# Mutating a minibinder against ribonuclease H

The target is ribonuclease H from the Rhizobium/Agrobacterium group.

Target sequence: MFDQLIIYADGSYDPATQTGGWAFVVYEAGQLIHSAHGNDAGLTNNTFEVLAVTNAIMWVDGHAQGRQVVVRTDSVHVVEGCRHWRAIWRGNGWKRINPNQRAWKRQIPDAELWKKLDGFLLRHPTIEIEWCKAHSGIEGNEMVDRMARAAGKTSPP

Starting minibinder: MTFEERAVRIFVESAELYLRLRRANPVPGESPEEAARFLAHSLRRLYEEALEDAEEELEEERRRQ

All structures and outcomes here are computed predictions, and none is confirmed by experiment.

## Candidate 1: H41R

The starting design is the first incumbent. Its H41, in helix 2, rests against target V76 and H77 and is mutated to arginine. Predicted affinity hardly moves, so the mutation is not kept. R41 forms a salt bridge with target E80 while binder Y18 and R22 lose their bonds to it, suggesting an even trade.

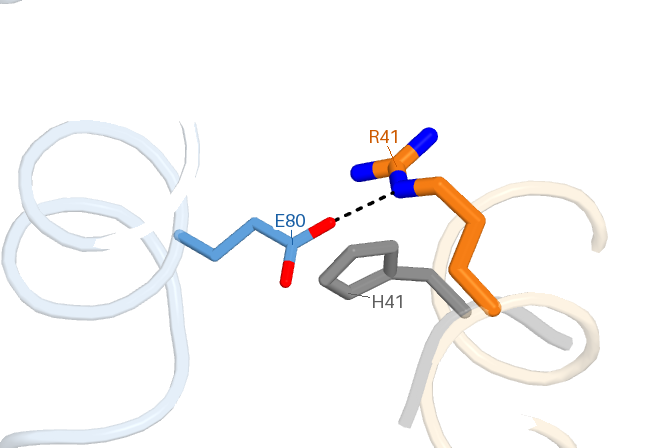
H41R beside target E80, with the old binder laid onto the new pose (old side chain gray, new orange, target residues blue). Here and below, any dashes link polar atoms that lie close in one sampled model; the discussion ignores those that don't recur across predictions.

## Candidate 2: Y18K

Lysine replaces Y18, a helix 1 residue that hydrogen-bonds to target E80 and lies against W85 and I88. Predicted affinity falls sharply. The binder can no longer be placed reliably; a flexible, charged side chain is probably a poor substitute for a ring on this hydrophobic patch.

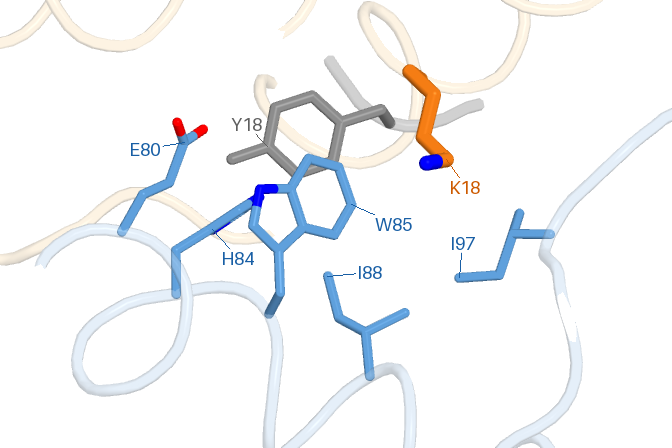
Y18K with target E80, H84, W85, I88 and I97.

## Candidate 3: S14E, E30M, A50G

Binder S14 grazes target I97 and N98, and A50 has no lasting contact. Loop residue E30 bonds to target R83 and H84, close to the like-charged E80. Together, the mutations are predicted to destabilize the complex severely. No dependable pose emerges. Losing E30's polar contacts may contribute, but its share cannot be separated.

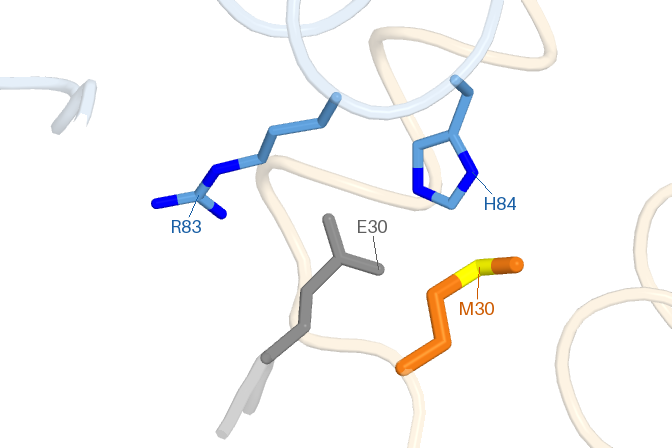
E30M near target R83 and H84, with the variant laid onto the earlier pose.

## Candidate 4: R22F

R22, in helix 1, makes a salt bridge with target E80 and a hydrogen bond to H84. With phenylalanine there, predicted affinity stays about level, and the incumbent remains. F22 lies against target H84, which also gains contacts from binder Y18 and F38, perhaps offsetting the lost bonds.

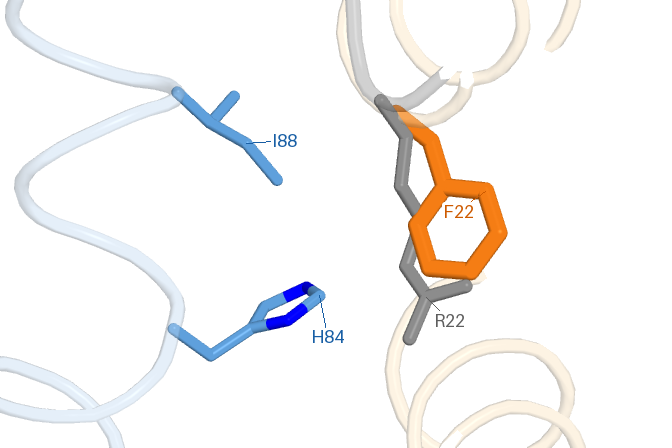
R22F with target H84 and I88, the old binder superposed on the new pose.

## Candidate 5: D53E

This mutation lengthens D53, a helix 2 residue that pairs with target R96 and hydrogen-bonds to N98. The complex is predicted to be about as stable as before. E53 merely touches target N98, so the original bonds seem to add little.

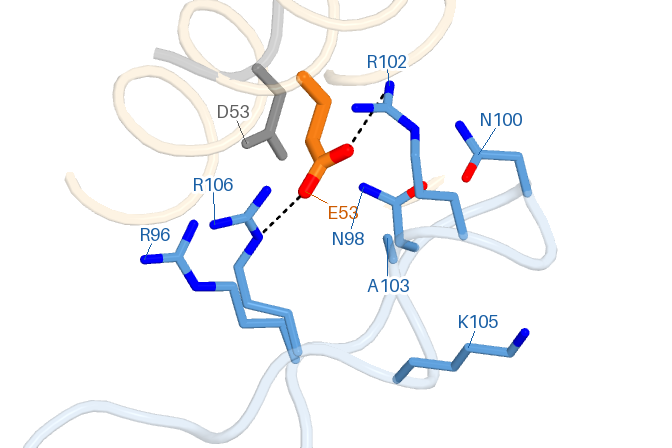
D53E among nearby target residues, including R96 and N98.

## Candidate 6: R22K

Binder R22, bonded to target E80 and H84, now becomes lysine. Predicted affinity is essentially unchanged. K22 rests on target I88 instead, and binder S14 gains a hydrogen bond to the backbone of target I97. As with R22F, the arginine's bonds appear replaceable.

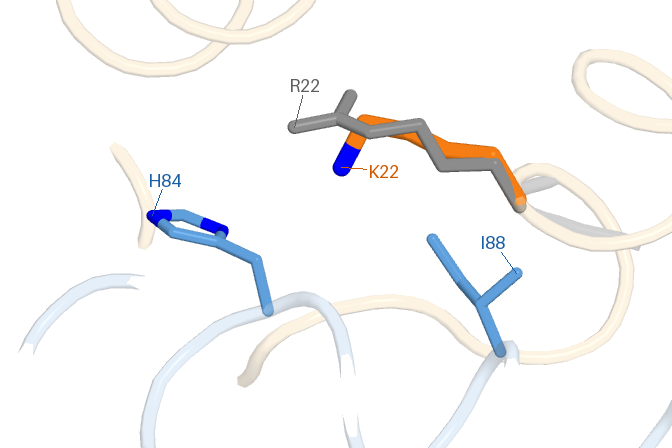
R22K with target H84 and I88, the old binder superposed on the new pose.

## Candidate 7: N25T, R45L, L46M

Binder loop residue N25 brushes target H84, while R45 and L46 in helix 2 lean on target W85. Predicted affinity falls with these mutations. T25 reaches target A87, but neither L45 nor M46 holds a contact. Reduced packing around target W85 is a plausible cause, though no mutation is isolated.

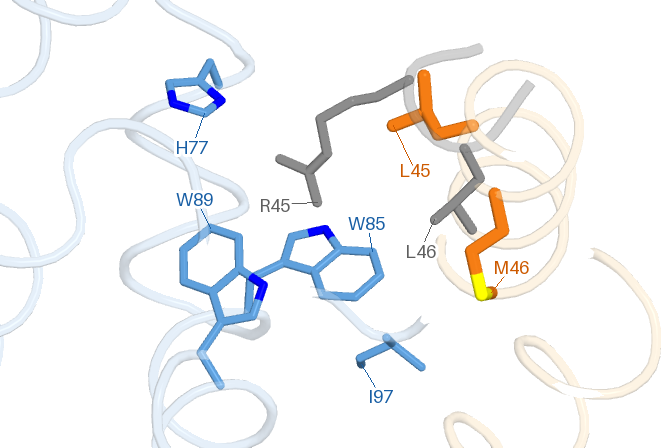
R45L and L46M with target H77, W85, W89 and I97.

## Candidate 8: Y18F

Binder Y18 loses the hydroxyl that bonds to target E80, retaining the ring that meets W85 and I88. This is predicted to stabilize the complex, and the candidate becomes the incumbent.

F18 preserves the ring contacts. Binder L21, N25 and E34 gain contacts with target N92, A87 and H84, respectively, while binder R22 loses its bonds. Taken with Y18K, this suggests that the site needs the hydrophobic ring and can settle more favorably without the hydroxyl.

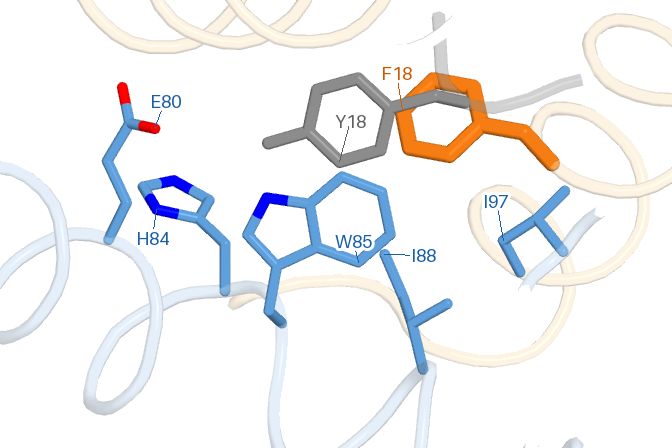
Y18F with target E80, H84, W85, I88 and I97.

## Candidate 9: F38H

In helix 2 of the new incumbent, F38 nestles among target E80, H84, W85 and I88. When histidine takes its place, predicted affinity falls steeply. Of those partners, H38 keeps only H84. The smaller, more polar ring probably fills the site poorly, and new salt bridges farther along the helix do not compensate.

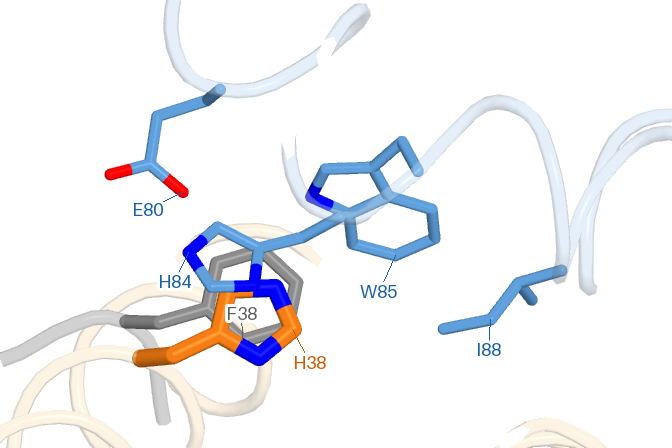
F38H with target E80, H84, W85 and I88.

## Candidate 10: E30A

Alanine truncates binder E30, which touches and hydrogen-bonds to target H84. The mutation is predicted to destabilize the complex greatly. A30 makes no persistent contact, the pose shifts, and binder E34 loses its salt bridge to target R83. The glutamate likely helps hold the binder in position.

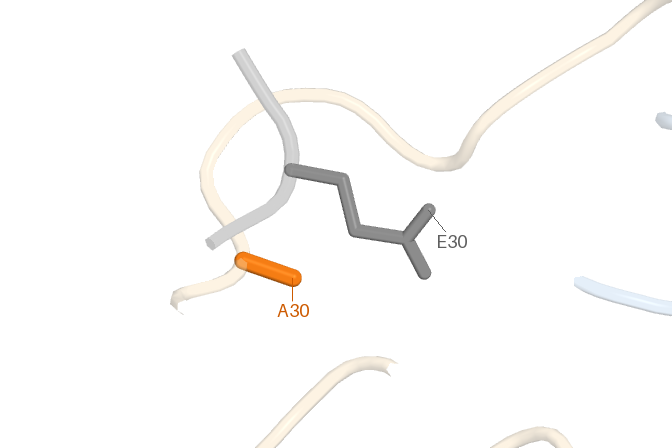
E30A with the old binder laid onto the new pose and no target residue near enough to draw.

## Candidate 11: E56W

E56, in helix 2, forms a salt bridge with target K105. Substituting tryptophan leaves predicted affinity about where it was. W56 lies against target N100 and R102, apparently exchanging a charge pair for packing of similar value.

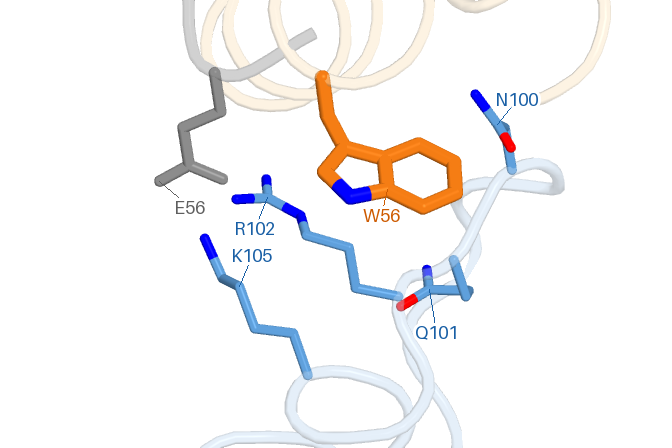
E56W with target N100, Q101, R102 and K105.

## Candidate 12: S42A

Binder S42 sits against target W85; its initial hydrogen bond to target E80 is already absent in the incumbent. Predicted affinity rises with alanine, and S42A is carried forward alongside Y18F. A42 still meets target W85. A methyl group probably suits that ring better than a hydroxyl, which is costly to bury without a partner.

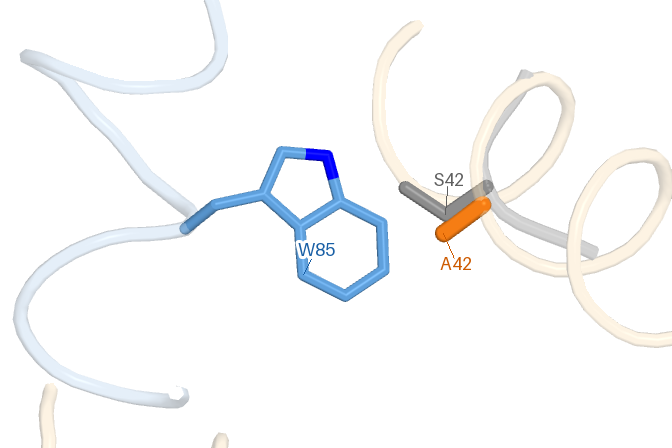
S42A beside target W85.

## Candidate 13: H41R

Binder H41 now touches and hydrogen-bonds to target E80. On this background, arginine makes no appreciable difference to predicted affinity and is not retained. R41 forms a salt bridge with target E80 and contacts V76, so one polar link may simply stand in for another.

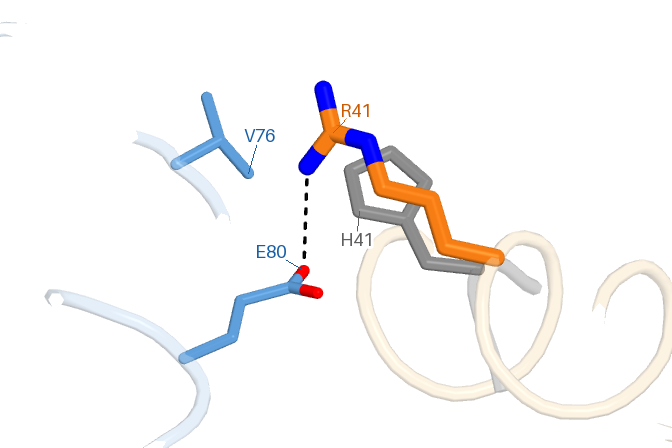
H41R with target V76 and E80.

## Candidate 14: E34Q

Glutamine neutralizes E34, a helix 2 residue with a salt bridge to target R83 and a hydrogen bond to H84. Predicted affinity falls. Q34 has no stable partner, and binder V27 also loses touch with target R83. Because the two side chains are similar in size, the missing charge is the likely reason.

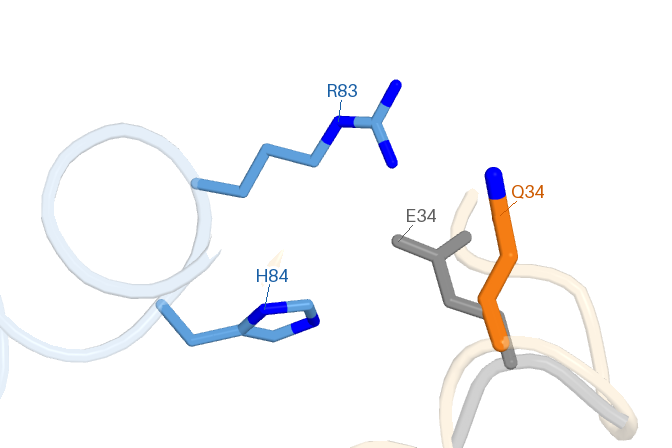
E34Q with target R83 and H84.

## Candidate 15: A40R, H41R, R45Y

Along binder helix 2, A40 has no regular partner, H41 bonds to target E80, and R45 skims target W85 and W89. The combination is predicted to leave stability much the same, so the incumbent stands. R41 pairs with target E80, Y45 meets target W85, and R40 stays unengaged. These contacts do not explain the lack of gain.

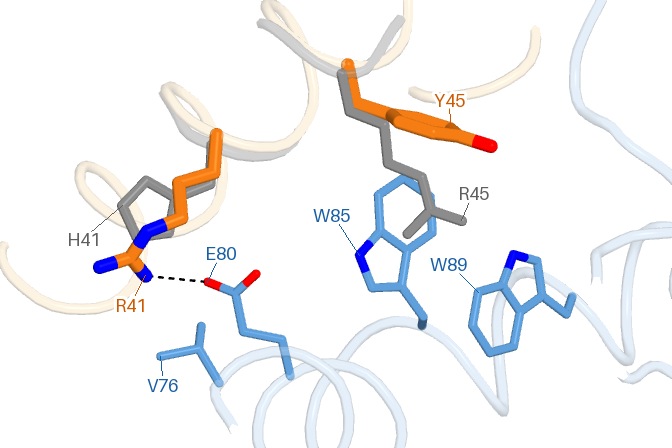
H41R and R45Y with target V76, E80, W85 and W89.

## Candidate 16: I10E

I10, in helix 1, makes only glancing contact with target N98 and P99. Predicted affinity holds roughly steady with glutamate. E10 hydrogen-bonds to target N100, but at the edge of the interface, competition from water may limit that bond's value.

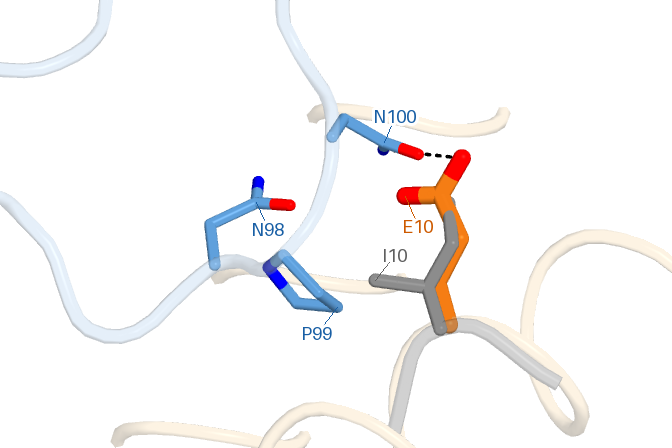
I10E with target N98, P99 and N100.

## Candidate 17: E34Q, F38I, L46R

Binder E34 engages target R83 and H84, binder F38 fills the site beside target W85 and I88, and binder L46 touches target I97. Mutating them together brings a large fall in predicted affinity. The binding pose becomes uncertain. E34Q is unfavorable alone; removing a ring and placing a charge at a hydrophobic contact may add to the cost.

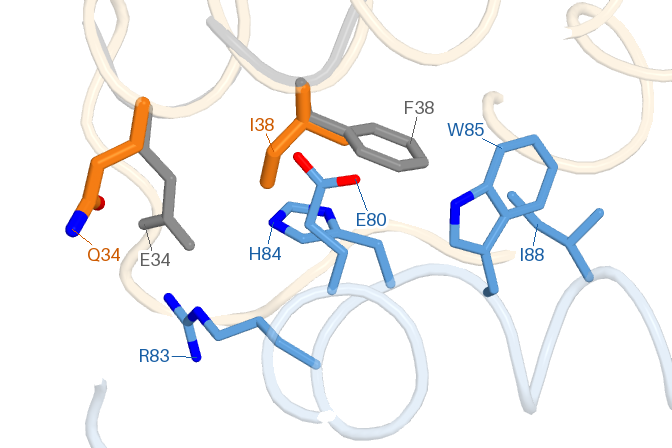
F38I and E34Q with target E80, R83, H84, W85 and I88, the variant laid onto the earlier pose.

## Candidate 18: R22F, P32E, H41R

In the incumbent, R22 only brushes target H84 and I88, P32 in helix 2 has no sustained contact, and H41 bonds to target E80. These mutations are predicted to stabilize the complex, and all are kept.

F22 rests on target H84 and R41 forms a salt bridge with target E80. Binder E32 has no lasting partner, and E34 loses contacts with target R83 and H84. Credit cannot be assigned: H41R alone changes little, as does R22F on the starting design, and P32E is never tried alone.

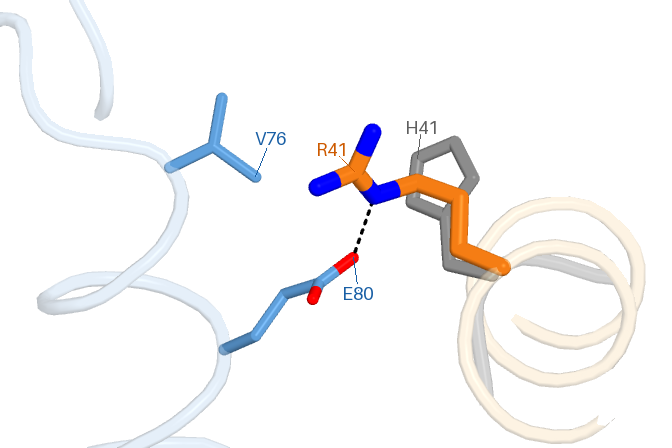
H41R with target V76 and E80.

## The resulting design

Candidate 18 is the best overall. It carries Y18F, R22F, P32E, H41R and S42A, with a confidently modelled interface and predicted affinity far above that of the start.

Final sequence: MTFEERAVRIFVESAELFLRLFRANPVPGESEEEAARFLARALRRLYEEALEDAEEELEEERRRQ

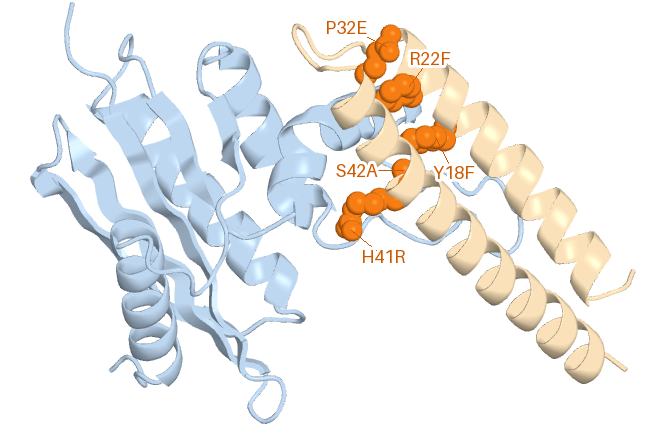
The final complex, with the target pale blue, the binder pale orange and side chains that differ from the start as orange spheres.

## What this target wants from a binder

The predictions favor nonpolar packing around target W85 and I88, supplied by phenylalanines at binder positions 18 and 38 and a small alanine at 42. Binder L17, L21 and L46 extend this surface across target I88 and I97.

Around that core, they favor glutamate at binder position 30 for hydrogen bonding to target H84. Glutamate also outperforms glutamine at 34, although its contacts fade in the final design. Binder F22 against target H84 and binder R41 against target E80 fit well, but show a gain only in combination with P32E. The single mutations tried at binder positions 10, 53 and 56 make little difference.

The predictions argue against replacing the core rings with charged or polar side chains, truncating binder E30, or neutralizing binder E34 while it pairs with target R83.